The starting design is an 80-residue minibinder that lays two helices against a largely helical face of a phosphate transport regulator from Gammaproteobacteria.

Target sequence: MAMNNILGLFAHSPLKPLQKHSEKVTECSDLLIPFFQTTFSKNWEQAEEKRLEISQCEREADSLKREIRLKLPRGLFLPIDRTDLLELVTQQDKLANYAKDIAGRMIGRQFWYS

Starting design: MRIHAVIELKRQVPNLLSDYLNNGGGADISTVERFVEAVKAVHRLFKLFLDDADDDDDDDEEEEEELEEEAIAALRRARD

Predicted complex (target, then binder):
């Protein structure tokens, strides 16, 4: 019970999924850089590939959000109020949704000029 | 660092992206890079906030304040 169990308990913290969700949302945002590079180069086939990567990344973030909502402990060992945790997830999940929406709008705008 | 400060920063990031898109969006790559920098700065602060129960001794307050200042500065640059 001595060496690794205390660290293991922290690794199984109910807050760890929130870190994973935030990291996935950050990855979705980071993909905007190569996406816009392809749009500035007017390489619309590669831009569509990047849009699909962003869309898949958003789907993964959404899955993590749903898992957090299902598994969020009720009133046990939470240093953060349940309502505040849900607000954090809601706000950071919007970022993935907006990244997906931006990529879709940019592709939709430009198809008429090709 | 208080949870409501973290919530406020998390709220500001998606609002910037929404405003950027609605105001013509995609002007140049440096604007997108500044936005992504702000996202990453807020994410780093959030990670530290969630790890706060760990055995990082007396230095957490200074590190949290530094990351909060970095996040605020990155958000300001992205807004410009």
């Amino acid at each position: 019970m001595a060496m690794n169990n205390i660290l293991g308990l922290f690794a199984h913290s109910p807050l760890k999924p929130l870190q994973k969700h935030s990291e996935k949302v950050t990855e979705c945002s980071d993909l905007l850089i190569p996406f816009f590079q392809t749009t500035f180069s007017k390489n619309w086939e590669q831009a569509e590939e990047k849009r699909l990567e962003i869309s898949q990344c958003e789907r993964e973030a959404d899955s993590l959000k749903r898992e957090i909502r299902l598994k969020l402990p009720r009133g046990l060992f939470l240093p953060i109020d349940r309502t505040d945790l849900l607000e954090l997830v809601t706000q950071q999940d919007k970022l993935a949704n907006y990244a997906k929406d931006i990529a879709g709008r940019m592709i939709g705008r430009q198809f008429w000029y090709s | 660092m208080r949870i409501h400060a973290v919530i406020e920063l998390k709220r500001q990031v998606p609002n910037l992206l929404s405003d950027y898109l609605n105001n013509g969006g995609g002007a140049d790559i440096s604007t997108v890079e500044r936005f992504v920098e702000a996202v990453k700065a807020v994410h780093r602060l959030f990670k530290l906030f969630l790890d706060d129960a760990d055995d990082d001794d007396d230095d957490d307050e200074e590190e949290e304040e530094e990351l909060e200042e970095e996040a605020i500065a990155a958000l300001r640059r992205a807004r410009d």

The binder's first helix runs from I3 and I7, beside target L88, to L17 and L21, beside target I102. The second helix runs back, from I29 on target F40 to L50 on target L15 and L18. Polar links punctuate this nonpolar packing: binder K10 and H43 hydrogen-bond to target S22, while binder R11 and K40 form salt bridges with target E87 and D30, respectively.

All structures and effects described here are computed predictions, unverified by experiment. Each trial edits the best design so far, called the parent sequence, and is judged against it.

Should the binder carry V6T and D28K, as in trial 1, its predicted affinity will fall sharply. In the parent, V6 only grazes target L88 and the loop residue D28 only grazes target F40, yet the variant cannot be placed on the target with confidence. Such light contacts do not explain the loss, and neither the added hydroxyl nor the reversed charge can be singled out.

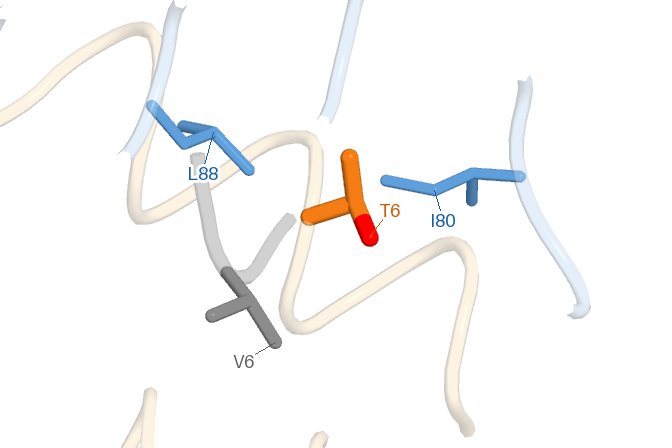
V6T near target I80 and L88, with the old side chain in gray, the new one in orange and target residues in blue. Throughout, dashed lines are the polar contacts of just the one model drawn; the text counts only contacts that most of the models share.

From what the model says, the trial 2 pair, I29M and V32E, likely diminishes binding greatly. Binder I29 and V32 cover a hydrophobic patch made of target L32, I33, F36 and F40, and no reliable complex emerges once they are replaced. The cost of burying a carboxylate at position 32 is a plausible cause, although the methionine may contribute.

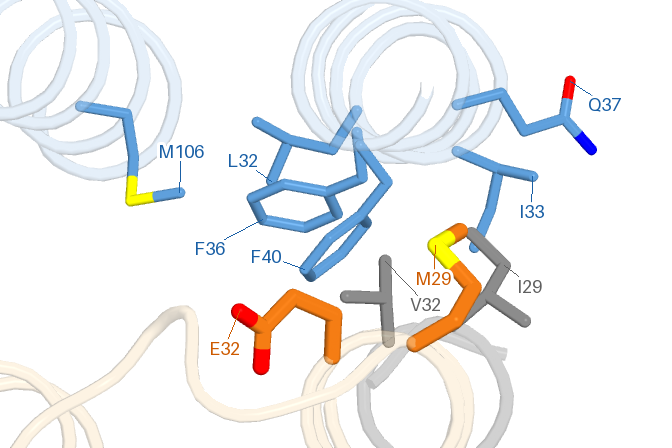
I29M and V32E with target L32, I33, F36 and F40.

Carrying H43T in trial 3, the binder is predicted to be severely impaired in binding relative to the parent sequence. The histidine hydrogen-bonds to target S22 and rests against target E23, whereas the variant has no well-defined placement. Threonine is also polar, but it is probably too short to make the same contacts.

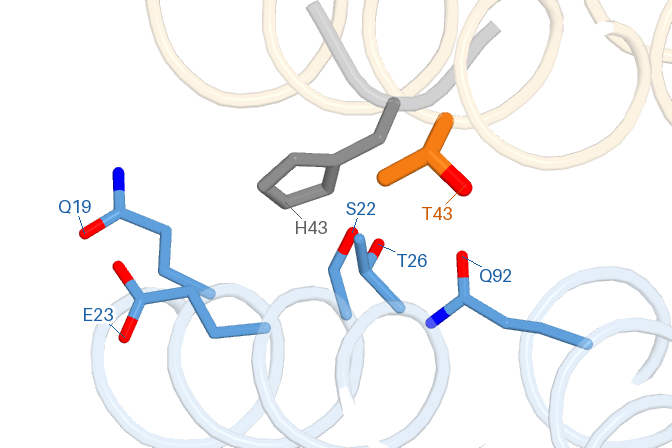
H43T with target S22, E23 and T26.

Against the target, the R11Y and S18K variant of trial 4 is expected to perform far worse than the parent sequence. Binder R11 pairs with target E87 and lies along target Q91, while binder S18 touches target Y98. Tyrosine cannot keep the salt bridge, and lysine needs more room than serine. Either change could explain why the variant's position becomes uncertain.

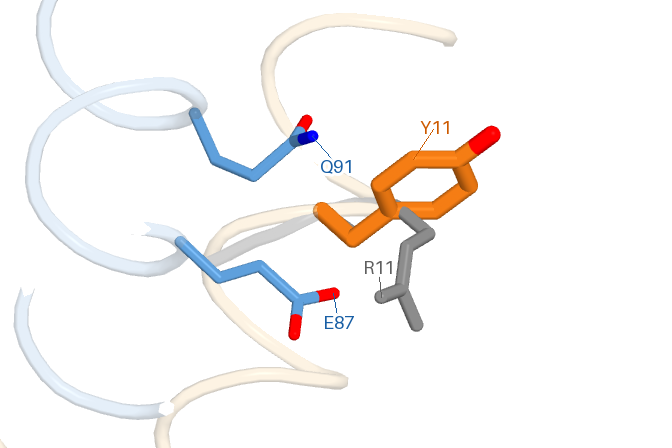
R11Y with target E87 and Q91.

The F46K variant of trial 5 should, by prediction, bind much less tightly than the parent sequence. The phenyl ring sits among target L18, S22 and L88, and with lysine there the model finds no dependable fit. A charged amine is probably poorly accommodated between these leucines.

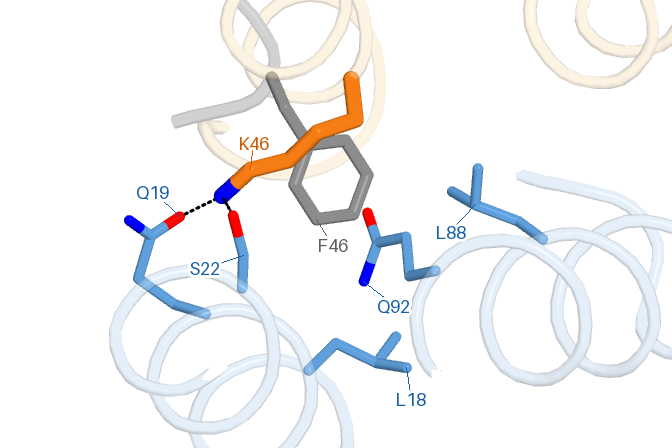
F46K with target L18, S22 and L88.

Should the binder carry R11Q and V36M, the edits of trial 6, its computed affinity will drop steeply. Glutamine gives up the charge that pairs with target E87, and methionine lengthens a compact side chain lying against target D30 and I33. No trustworthy complex results. Both trials that replace R11 fare badly, which suggests that its salt bridge matters, but each includes a second edit.

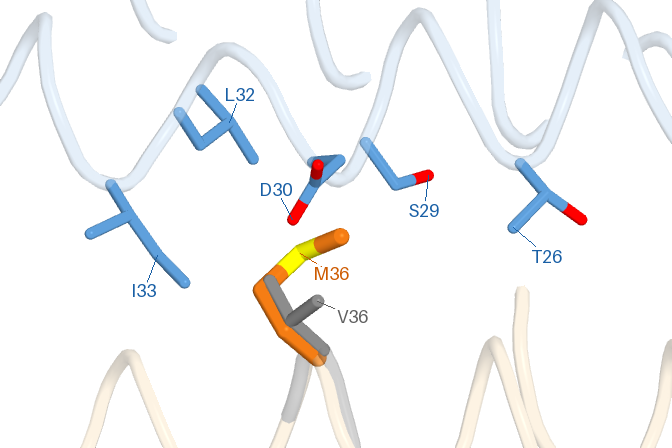
V36M with target D30 and I33, the variant laid onto the earlier design's pose.

According to the model, D54R in trial 7 likely weakens binding by a wide margin. Neither the aspartate nor the arginine keeps a steady contact with the target from this position on the second helix, so the contacts leave the cost of the charge reversal unexplained. The starting design is still the parent sequence.

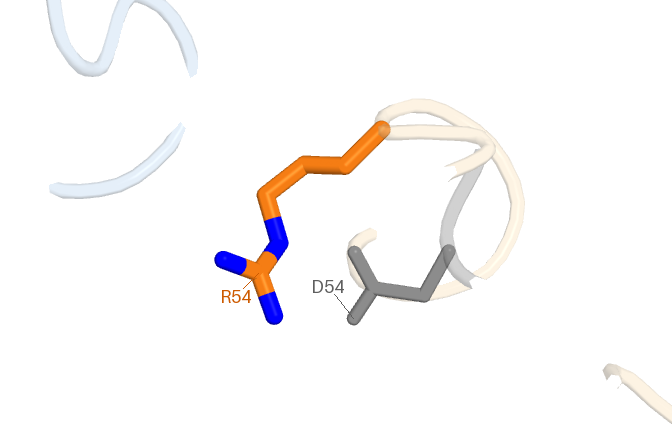
D54R, with the old binder laid onto the new pose and no target residue near enough to draw.

Carrying I29L in trial 8, the binder is improved in predicted binding. Leucine keeps the contact with target F40 and exchanges target I33 for Q37. Elsewhere, the backbone of binder G24 hydrogen-bonds to target R109, binder A53 meets target I80, and binder D54 hydrogen-bonds to target S13. Moving the side chain's branch point may let both ends of the interface settle more closely. I29L is carried forward.

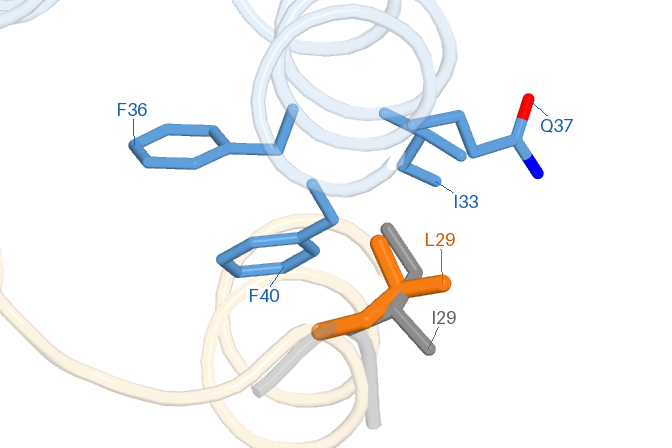
I29L with target I33, Q37 and F40.

In trial 9, the G26D and F46N variant is predicted to perform worse than the parent sequence. N46 replaces the ring's nonpolar packing with hydrogen bonds to target S22 and Q92, while binder K10 loses its own bond to Q92. In the loop, D26 gives up glycine's faint contact with target R109, and the bond from binder G24 to R109 also disappears. The loss could arise at either site.

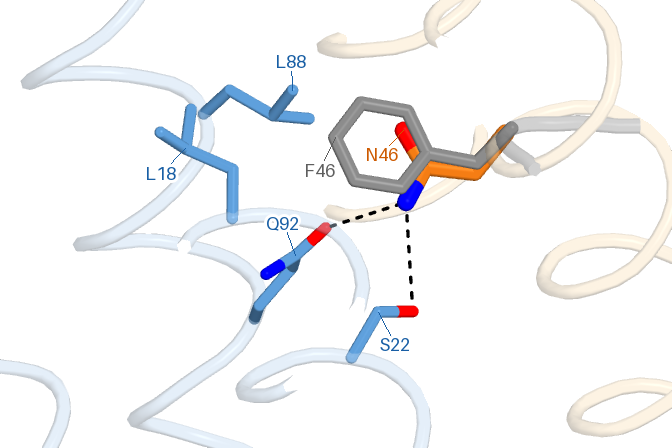
F46N with target L18, S22, L88 and Q92.

The P14V variant of trial 10 is expected to bind about as well as the parent sequence. Valine retains proline's contacts with target K94, L95 and Y98 and adds Q91, and binder H4 gains a hydrogen bond to target D84. However, binder V32, F35 and A53 lose their contacts with target I33, L95 and I80, respectively. Gains and losses appear to cancel, and the parent is unchanged.

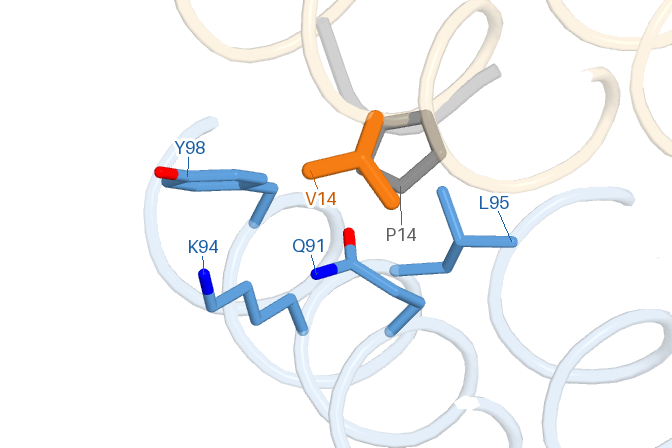
P14V with target Q91, K94, L95 and Y98.

Should the binder carry V39Y, as in trial 11, its modelled affinity will fall a long way. Valine fits among target T26, S29 and L95 in the middle of the interface, and the variant has no convincing bound arrangement. A tyrosine ring is probably too large for a site where the helices approach so closely.

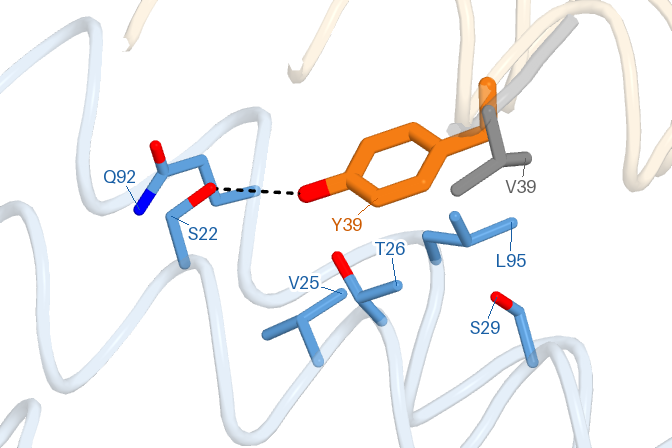
V39Y with target T26, S29 and L95.

From what the model says, L21N in trial 12 likely diminishes binding. Leucine lies against target Y98, I102 and R105, whereas asparagine merely brushes Y98. The binder shifts, so that its I3 and I7 leave target D84 and its K10 pairs with that residue instead. The leucine seems to hold the first helix in register through nonpolar packing.

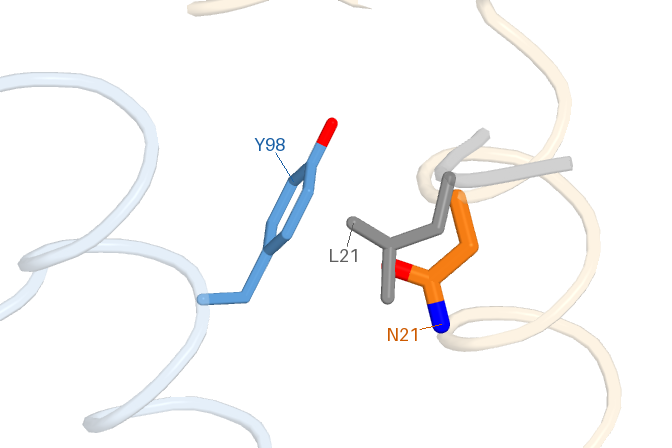
L21N with target Y98, the old binder laid onto the new pose.

Carrying H43R and D54M in trial 13, the binder is greatly impaired in predicted binding. R43 forms a salt bridge with target E23 and touches target T26, but loses histidine's hydrogen bond to target S22. M54 lies against target P14, L15 and P79, but loses aspartate's bond to target S13. Binder K10 also releases S22. The new contacts apparently cannot repay the lost hydrogen bonds, though each edit's share is unknown.

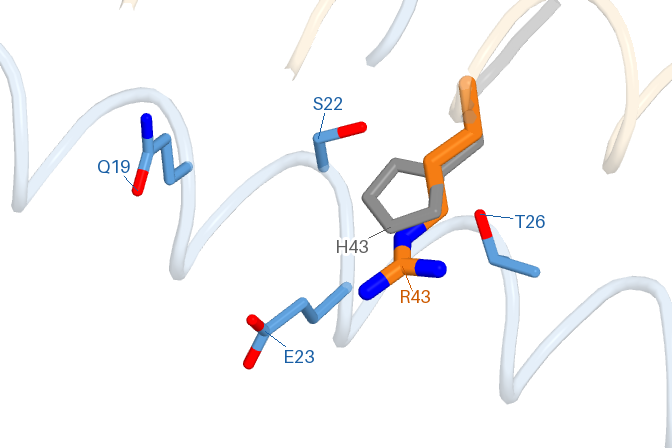
H43R with target S22, E23 and T26.

Against the target, the E33D variant of trial 14 performs far worse in the model than the parent sequence. Binder E33 leans on target I33, and shortening it by a methylene leaves the complex poorly defined. Since the charge is conserved, the likely causes are reduced reach and aspartate's weaker tendency to form a helix.

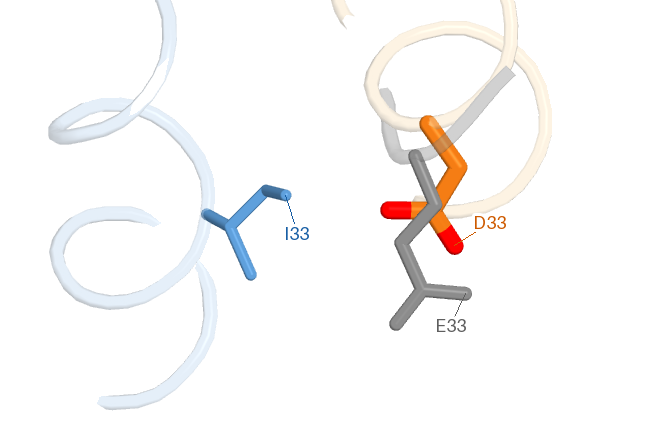
Binder E33D with target I33.

The K10F variant of trial 15 is expected to bind far less tightly than the parent sequence. Lysine does two jobs here: its hydrocarbon stem lies against target L88, and its amine hydrogen-bonds to target S22 and Q92. The variant cannot be reliably positioned, perhaps because phenylalanine brings bulk to these polar groups without offering them a partner.

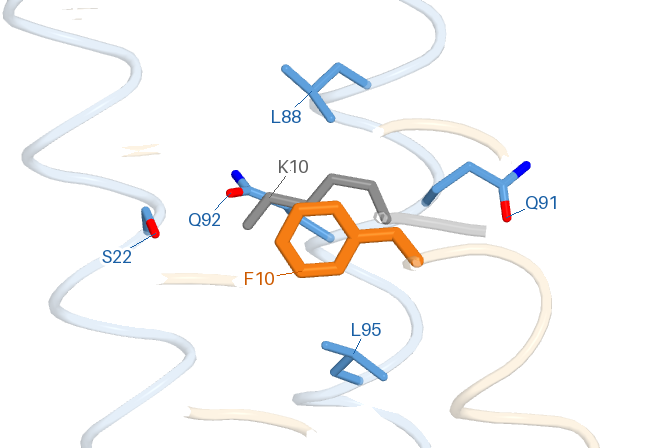
K10F with target S22, L88 and Q92.

Should the binder carry L21D, the edit of trial 16, its predicted affinity will fall. Like asparagine, aspartate loses target I102 and R105 and keeps only a glancing contact with Y98, and the binder shifts in much the same way. Because the neutral and charged replacements behave alike, the missing hydrophobic surface is a likelier cause than the charge.

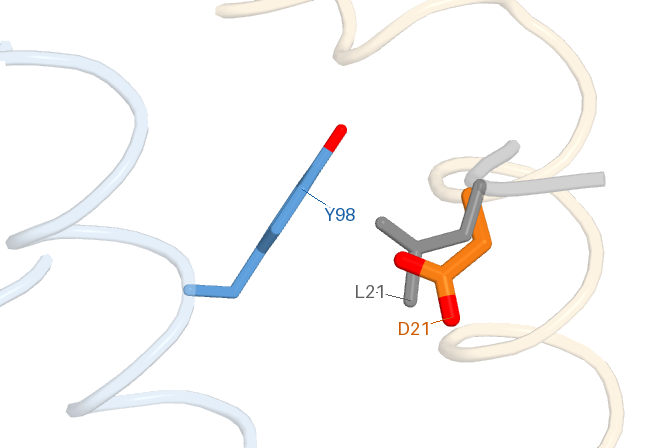
L21D with target Y98, the old binder laid onto the new pose.

The model indicates that K10Y and F46N, combined in trial 17, likely enhance binding. Y10 keeps a hydrogen bond to target S22, gives up the one to Q92, and rests against target L88, Q92 and now L95. N46 trades phenylalanine's packing for its own bond to S22. Along the first helix, binder I3 reaches target L85 and binder H4 bonds to target D84, while binder P14 loses target K94.

Tyrosine offers the hydroxyl that phenylalanine lacks at position 10, and the smaller residue at 46 may make room for its ring. That would fit the poorer result of F46N alongside K10 and G26D, but neither edit is tested alone. Both are carried forward.

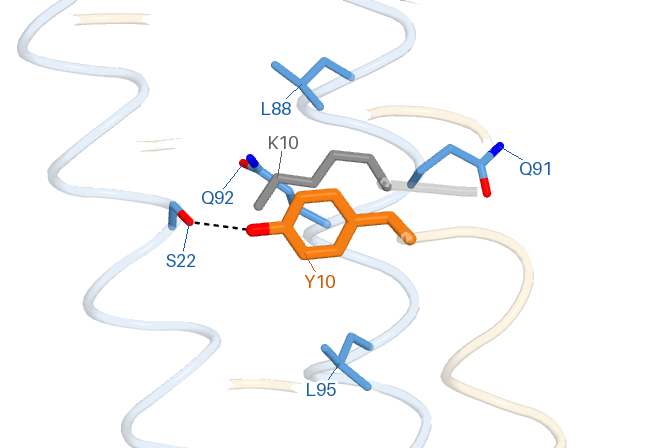
K10Y with target S22, L88, Q92 and L95.

Carrying S18A in trial 18, the binder is essentially unchanged in predicted binding. In this parent, serine only skims target Y98 and R105. Alanine rests against Y98 and hydrogen-bonds to it through the backbone, which suggests that either small residue can serve. The parent keeps its serine.

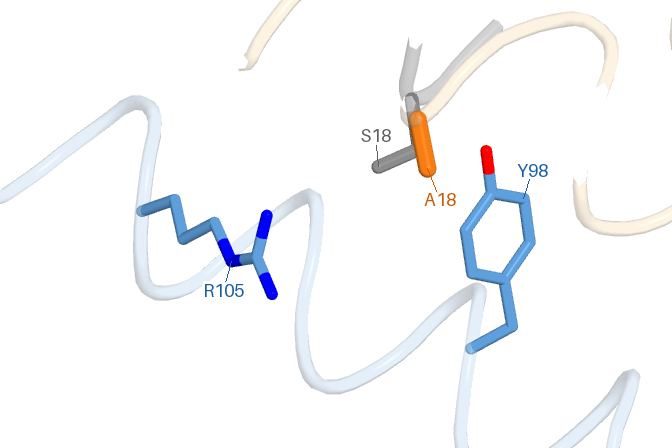
S18A with target Y98 and R105.

Against the target, the P14V variant of trial 19 is predicted to perform better than the parent sequence. Proline here contacts only target Y98, and valine extends that to K94 and L95. Binder L17 gains target L95, binder Y20 gains target I102, and binder S18 hydrogen-bonds to Y98, although the second helix loses some packing. The same edit is neutral in trial 10, before K10Y and F46N, so valine may be filling space that those edits leave open. P14V is kept.

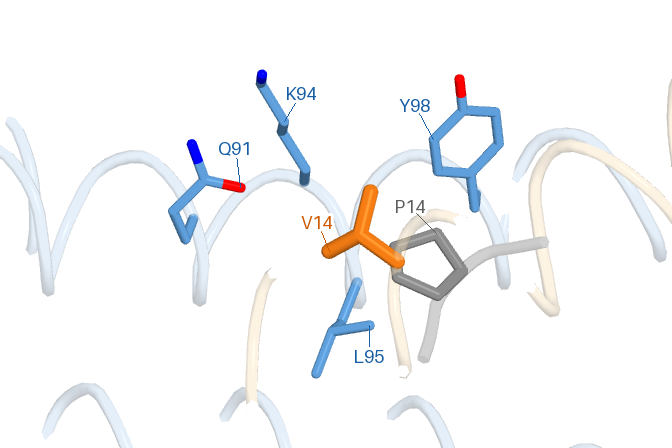
P14V with target Q91, K94, L95 and Y98.

The best design combines K10Y, P14V, I29L and F46N. It forms a confidently modelled interface and is predicted to bind far better than the starting design.

Final design: MRIHAVIELYRQVVNLLSDYLNNGGGADLSTVERFVEAVKAVHRLNKLFLDDADDDDDDDEEEEEELEEEAIAALRRARD

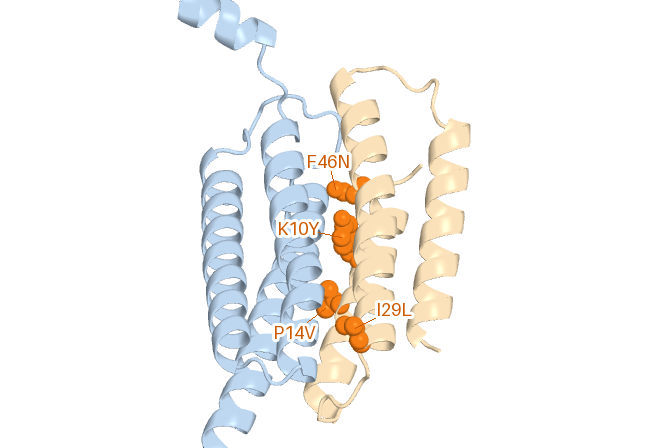
The whole final complex, with the target in pale blue, the binder in pale orange and side chains that differ from the start as orange spheres.

Against this target, the predictions favor closely fitted hydrophobic side chains around a polar centre at target S22. In the best design, binder Y10, H43 and N46 all hydrogen-bond to that serine, and the tyrosine also covers target L88 and L95. Y10 and N46 are best adopted as a pair, and with them in place valine is favored at binder position 14. Leucine suits binder position 21, against target Y98, I102 and R105, and position 29, against target Q37 and F40. Compact valines at binder positions 32, 36 and 39 and the full length of E33 are worth preserving. The best design also retains the salt bridges of binder R11 and K40 and the hydrogen bonding of D54, although the separate value of these links is not established.

The predictions disfavor short polar residues at binder position 21, a large ring at 39, lysine at 46, threonine at 43, aspartate at 33, arginine at 54, and phenylalanine alone at 10. Glutamate at 32 and arginine at 43 are suspect too, on the weaker evidence of paired edits. Above all, they favor added packing that preserves the hydrogen bonding around target S22, with each side chain chosen in the context of its neighbours.